Client: How does a binder grip a site where exposed hydrophobic side chains lie among both acidic and basic ones? That is the problem on this putative pre-16S rRNA nuclease from Actinomycetota.

The target is: MQRGRRLAFDFGDVRIGVAVCDPDGILASPLITLKTSDRNLLHSLQSLLSEYEPIAIYIGKPSNMDGSAGSAVDKAEGFRHLMATITDAPISFIDERMSTVSAARSMRESGVSAKDAKSRIDQAAAVAILEFALAIEKNQR

The starting nanobody is: QLQLVESGGGLVQAGGSMRLSCAASRNSGIFSMGWHRQAPGKQRELVAKIADSRTGYADSVKGRFTISRDNTKNTVYLQMNSLKVEDTAVYYCAADLPGTNRDYWGQGTQVTVSS

Here is the predicted structure of the unmutated complex.
Amino acid sequence: MQRGRRLAFDFGDVRIGVAVCDPDGILASPLITLKTSDRNLLHSLQSLLSEYEPIAIYIGKPSNMDGSAGSAVDKAEGFRHLMATITDAPISFIDERMSTVSAARSMRESGVSAKDAKSRIDQAAAVAILEFALAIEKNQR
Amino acid sequence: QLQLVESGGGLVQAGGSMRLSCAASRNSGIFSMGWHRQAPGKQRELVAKIADSRTGYADSVKGRFTISRDNTKNTVYLQMNSLKVEDTAVYYCAADLPGTNRDYWGQGTQVTVSS
Repeated sequence: MQRGRRLAFDFGDVRIGVAVCDPDGILASPLITLKTSDRNLLHSLQSLLSEYEPIAIYIGKPSNMDGSAGSAVDKAEGFRHLMATITDAPISFIDERMSTVSAARSMRESGVSAKDAKSRIDQAAAVAILEFALAIEKNQR
Repeated sequence: QLQLVESGGGLVQAGGSMRLSCAASRNSGIFSMGWHRQAPGKQRELVAKIADSRTGYADSVKGRFTISRDNTKNTVYLQMNSLKVEDTAVYYCAADLPGTNRDYWGQGTQVTVSS
């Protein structure tokens, strides 16, 4: 695997969960939750990119059960397009049906305070996305 | 500047156990800490990493080595069990910080596993 950090985003209508990994691509960690409608969203994204200098970016892409594109998929594409305007790092989608993204969200109800629960769930989903992406990279030569 | 000091290395018989320690001069700004090793004539390789409560291991040491952290002492430990002659190496503590692409390295501690 190429050395360098990766960022992953669990993009949603209200919140964006963010995860980051170590430069060796071994540990995916929760980082922050952003508000999707924040007037300062672009600045916050630019600050993350400056601080972590990722070599790749992964975005969770929701899928409909019936295969339709849906508005959630369109909004995820809009987010990818926004990111492409502020970084040269390659940007890839990760299908949310992969691995533990749904399981991470469903476990939110079992052990966290209601005040922080939504933020931590979004970050846990972003970690699951990043863990899956890193596993794909590790299996490539 | 961040300083890392390893301790706990030495000679151990195959099948035995050993614990390495790495004390960091500070804990602020560190994203992850971990251990790498370099055997004679080989390239340095990752052994284990820890960030907060998350841990990761090289396949060759999974199930035998455990990394842990004592936040009150800014110290990371590597518990090495079921040691093999192939584990013989200089073990280096490393830390990574956001805003730089360079790791900080300790000076290393020798671990020698005899048959």

Consultant: It has to cover the greasy surface while giving nearby charges suitable partners. All the structures here are models, and the binding effects are computed from them, not measured. Numbering runs sequentially along each chain, with no antibody scheme.

At the start, the binder's F31 in CDR1 lies against target V20, C21, D22 and S29. In CDR2, K49 pairs with target D22 and D24, and R54 with target E131. In CDR3, D96 and D103 pair with target R5 and R3.

Client: Call the best design so far the template. The first trial changes P to I at position 98 and T to S at position 100. With only those differences, would binding remain the same?

Consultant: No, it is predicted to fall sharply. In CDR3, P98 rests against target E51 and Y52, while T100 has no steady partner. The variant has no reliable pose, so contacts cannot explain the drop. The template stays.

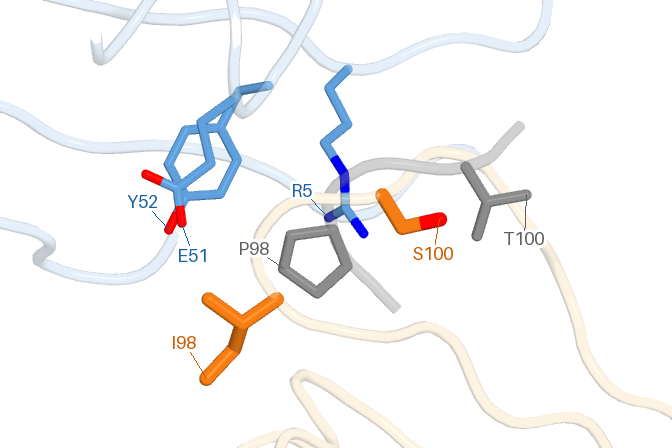
P to I at position 98 and T to S at position 100 near target R5, E51 and Y52, with old side chains gray, new ones orange and target residues blue. Here and below, any dashes link polar atoms that lie close in one sampled model; a bond that most other predictions lack is treated as absent in the text.

Client: With S to D at position 53 and G to Y at position 56, is binding tightened or loosened?

Consultant: Tightened, by the look of the prediction. In CDR2, G56 only grazes target I26 and L27, whereas tyrosine lies against both. Binder A51 also meets L27, although K49 loses its packing against target D24, and binder D59 its salt bridge to target K138. Position 53 has no steady contact either way. Covering the hydrophobic pair is the likely gain, but neither mutation is tested alone. Both enter the template.

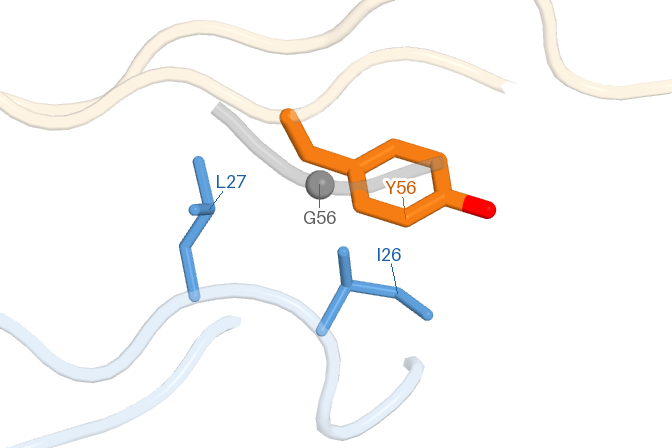
G to Y at position 56 beside target I26 and L27.

Client: Would you expect A to Y at position 51 and D to I at position 52 to destabilise the complex?

Consultant: Yes, severe destabilisation is predicted. In CDR2, A51 touches target L27, and D52 skims target S29 and P30. The variant cannot be placed with confidence. Tyrosine may be too bulky for the alanine's space, but that is an inference. Neither mutation is kept.

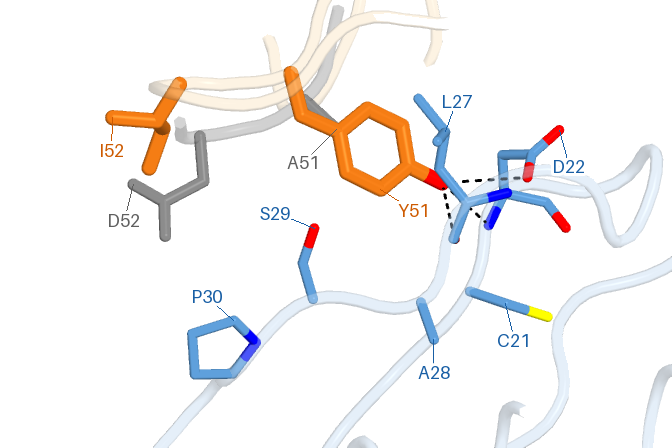
A to Y at position 51 and D to I at position 52 near target L27, S29 and P30.

Client: Would R to S at position 54 and D to I at position 96 make a stronger or weaker binder?

Consultant: Much weaker, as modelled. Binder R54 forms a salt bridge with target E131 and a hydrogen bond to the backbone of A28. Binder D96 pairs with target R5 and rests on P23. The replacements carry neither charge, which may explain why no dependable pose emerges. The template stands.

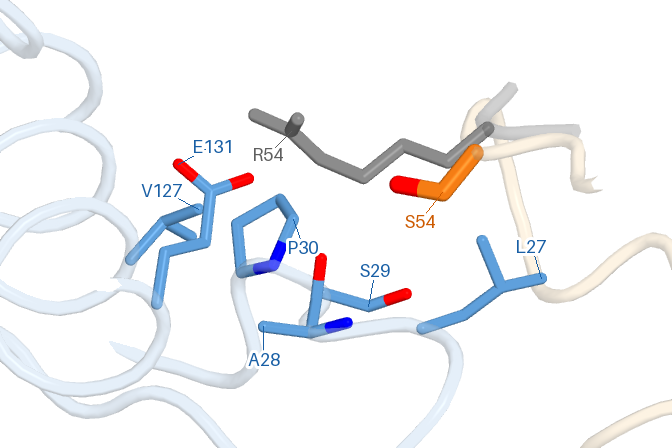
R to S at position 54, laid onto the earlier design's pose, near target A28, V127 and E131.

Client: Would R to T at position 54 and D to Q at position 96 be worth keeping?

Consultant: No, predicted binding declines steeply, again without a trustworthy pose. Threonine and glutamine can form hydrogen bonds, but cannot replace the salt bridges to target E131 and R5. Polarity alone seems insufficient at one or both positions.

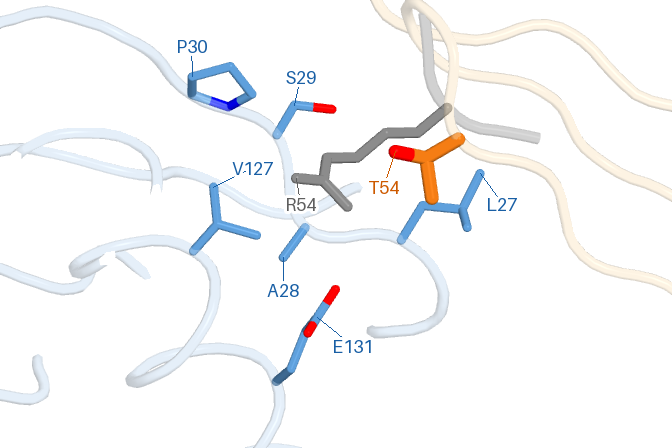
R to T at position 54 near target A28, V127 and E131.

Client: If Y to F at position 56 and L to I at position 97 were the only differences from the template, would binding remain the same?

Consultant: No, it is predicted to increase. Binder F56 covers target I26 and L27 as tyrosine does, so the hydroxyl appears dispensable. In CDR3, residue 97 only brushes target R5 in this comparison, before and after. The contacts do not explain the gain, and both mutations are carried forward.

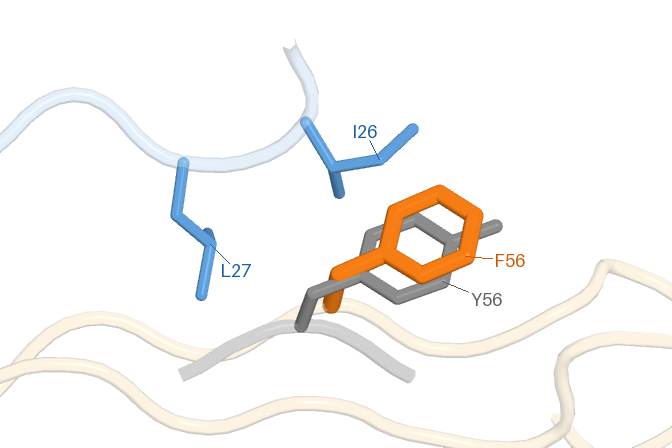
Y to F at position 56 beside target I26 and L27.

Client: Do D to M at position 96 and P to I at position 98 tighten or loosen binding?

Consultant: They loosen it greatly in the prediction. Methionine cannot reproduce binder D96's salt bridge to target R5, and the proline lying against target R5, E51 and Y52 goes too. The lost charge is a plausible cause, though there is no credible pose to inspect. The template is unchanged.

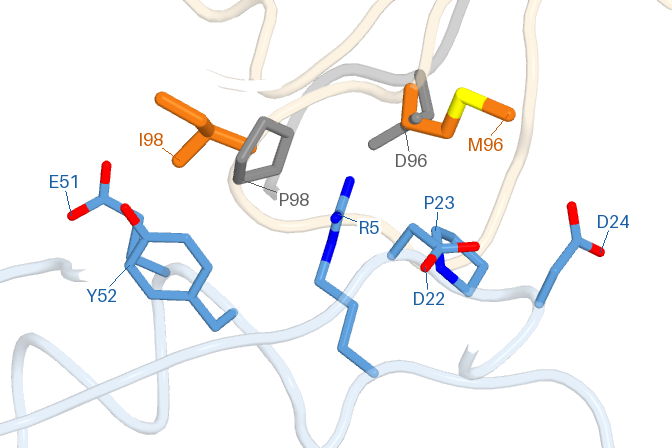
D to M at position 96 and P to I at position 98 near target R5, P23, E51 and Y52.

Client: On the present template, would you expect P to I at position 98 and T to S at position 100 to destabilise the complex?

Consultant: No, the complex is predicted to be stabilised. Binder I98 keeps contact with target E51 and Y52 but gives up R5, which now forms backbone hydrogen bonds with binder I97 and S100. Binder K49 also gains contact with target I26, and R54 with target V127. Both mutations join the template.

This same pair fares badly in the first trial. The template now differs at positions 53, 56 and 97, so the effect apparently depends on context, perhaps through how neighbouring I97 shapes the loop.

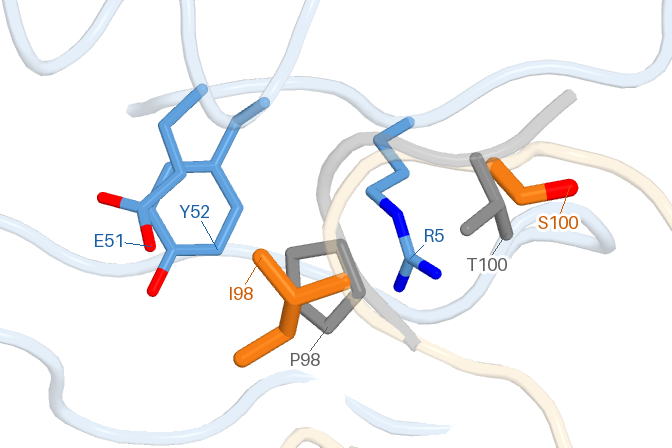
P to I at position 98 and T to S at position 100 beside target R5, E51 and Y52.

Client: With G to S at position 99 and D to S at position 103, would you call the binder stronger or weaker?

Consultant: Far weaker, by prediction. Binder G99's backbone hydrogen bond to the backbone of target E51 gives way to a glancing contact. At position 103, the salt bridge to target R3 becomes a hydrogen bond. Binder D96 also loses its bridge to target R5 and sits near the like charge of target D22. The charge pairing seems disturbed beyond the mutated sites, and both mutations are dropped.

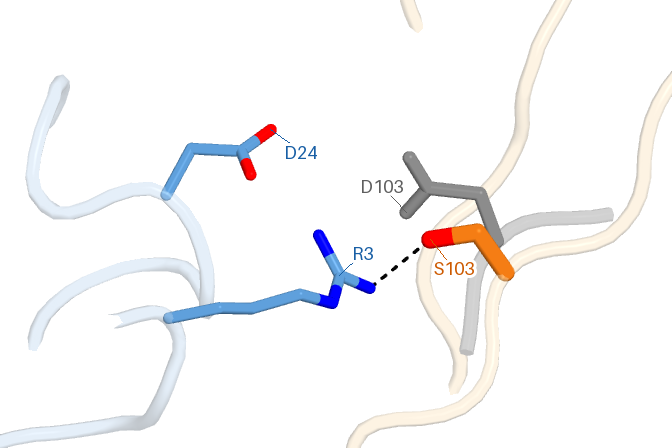
D to S at position 103 near target R3 and D24.

Client: Are F to L at position 31 and I to R at position 98 worth adopting?

Consultant: No, computed binding falls a long way. The binder's new leucine holds target S29, adding a backbone hydrogen bond, but loses the ring's contacts with V20, C21 and D22. Binder R98 leaves target E51 and Y52 for the target's own L31. New hydrogen bonds form from CDR3 to target Y52 and E53, but they apparently do not repay the lost packing and binder N101's lost bond to target R3.

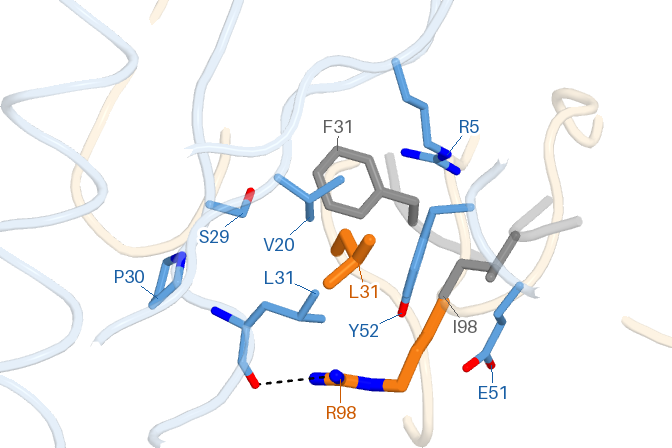
F to L at position 31 and I to R at position 98 near target V20, S29, L31, E51 and Y52.

Client: Would binding remain the same with just A to L at position 51 and N to D at position 101?

Consultant: No, it is expected to decrease. Binder L51 reaches beyond target L27 to D22 and S29, and binder D52 gains a hydrogen bond to S29. However, binder F31 loses S29 and K49 loses target I26, which suggests crowding. Binder D101 scarcely reaches target R3, where N101 makes a backbone hydrogen bond, so an opposite charge does not guarantee a salt bridge. The template stays.

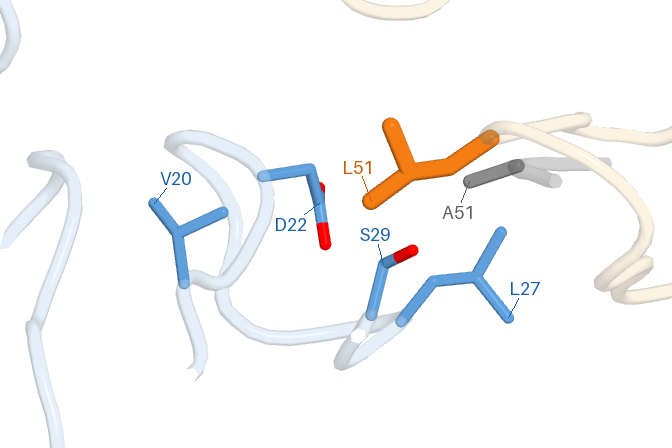
A to L at position 51 near target D22, L27 and S29.

Client: With S to A at position 32 and D to S at position 103, is binding tightened or loosened?

Consultant: Much loosened, as modelled. In CDR1, residue 32 loses its faint contact with target D22. Binder S103 again offers target R3 only a hydrogen bond, and binder D96 again loses its bridge to R5, now lying near target D22 and D24. That repetition suggests D103 helps hold D96 in place, though it is never mutated alone. Neither change is kept.

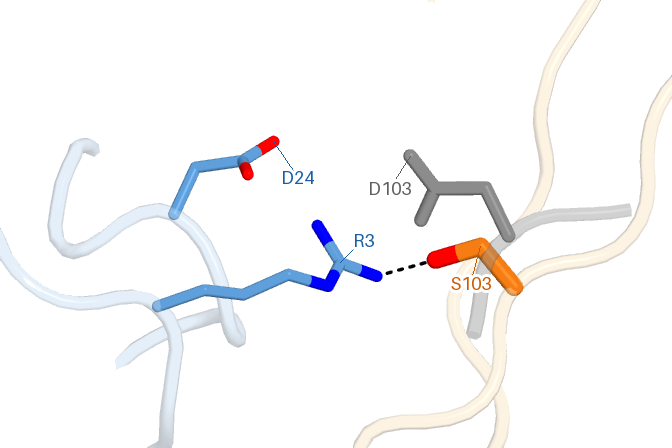
D to S at position 103 beside target R3 and D24.

Client: Would I to L at position 98 and R to P at position 102 destabilise the complex?

Consultant: Yes, the predicted loss is large. Binder I98 sits against target E51 and Y52, while R102 only skims target R3. Proline might distort CDR3, or leucine might fit poorly, but without a reliable pose the cause stays open. The template holds.

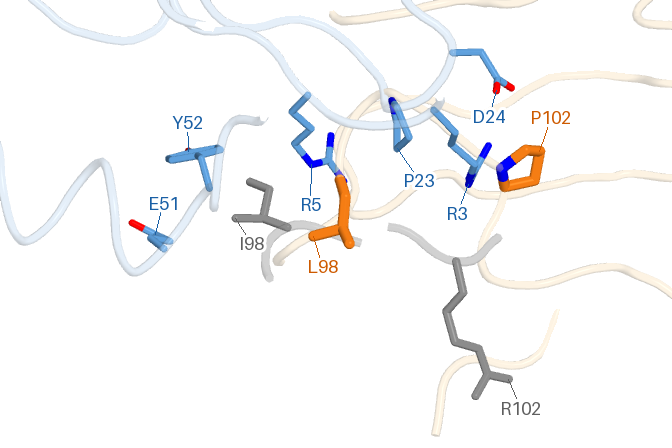
I to L at position 98 and R to P at position 102, laid onto the earlier design's pose, near target R3, E51 and Y52.

Client: Is the binder stronger or weaker with R to Y at position 54 and I to T at position 98?

Consultant: Far weaker in the prediction. Binder Y54 touches target L27, S29, P30 and V127, but lacks arginine's bonds to E131 and A28. Binder F56 loses target L27, and K49 loses target I26. Binder T98 still meets target E51 and Y52, with a smaller, more polar side chain. Broader contact seems a poor trade for arginine's specific bonds, though threonine may share the blame. Both are discarded.

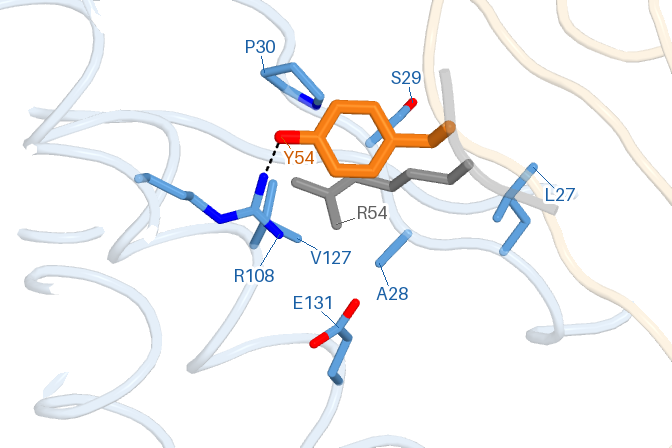
R to Y at position 54 near target L27, P30, V127 and E131.

Client: Would K to L at position 49 and D to G at position 103 be worth keeping?

Consultant: No, predicted binding declines heavily. Binder L49 retains contact with target I26 and L27 but cannot pair with D22. Binder G103 hardly reaches target R3, and R54 slips off target V127. The missing salt bridges are the likely cost.

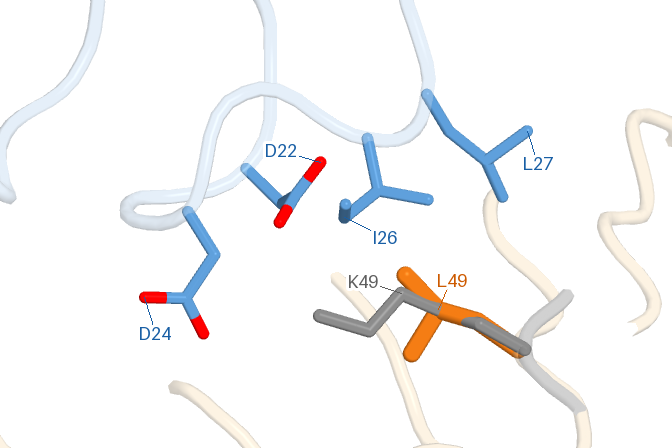
K to L at position 49 near target D22, I26 and L27.

Client: If I to L at position 97 and I to P at position 98 were the only changes, would binding remain the same?

Consultant: No, it is predicted to decrease. These restored starting residues keep the backbone hydrogen bond to target R5 and the contacts with target E51 and Y52. Only binder K49's contact with target I26 disappears, so the contacts explain little. The template keeps its isoleucines.

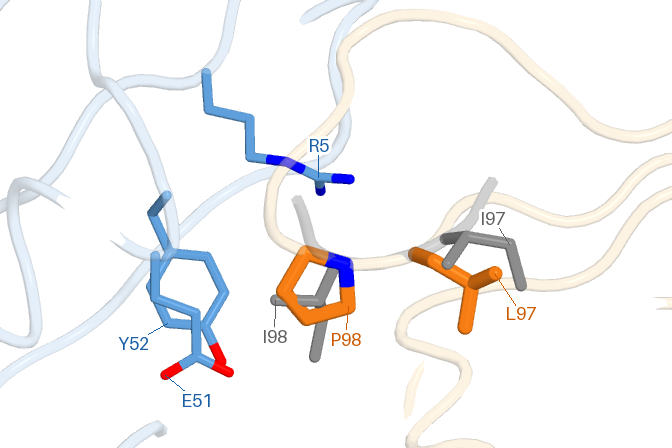
I to L at position 97 and I to P at position 98 near target R5, E51 and Y52.

Client: Which design is best overall?

Consultant: The one from the eighth trial, predicted to bind far better than the start. It carries S to D at position 53, G to F at position 56, L to I at position 97, P to I at position 98 and T to S at position 100.

Its sequence is: QLQLVESGGGLVQAGGSMRLSCAASRNSGIFSMGWHRQAPGKQRELVAKIADDRTFYADSVKGRFTISRDNTKNTVYLQMNSLKVEDTAVYYCAADIIGSNRDYWGQGTQVTVSS

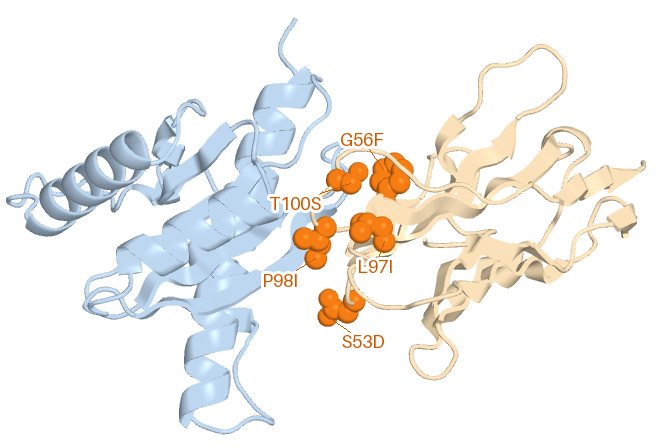
The whole final complex, with the target pale blue, the binder pale orange and side chains that differ from the start as orange spheres.

Client: What does this target want from a binder?

Consultant: The predictions favor hydrophobic cover framed by matched charges. On the binder, that means basic K49 and R54 facing target D22 and E131, and acidic D96 and D103 facing target R5 and R3. They favor aromatic rings at position 56, over target I26 and L27, and at position 31, against target V20 to D22, with a small residue at position 51. In CDR3, they favor I97, I98, G99 and S100 together, with I98 against target E51 and Y52 and the loop's backbone bonding to target R5, E51 and R3.

They argue against neutralising those charges, enlarging position 51, or trading established contacts for more numerous new ones. Since every trial pairs its mutations, each single-position preference is an inference and may shift with the template.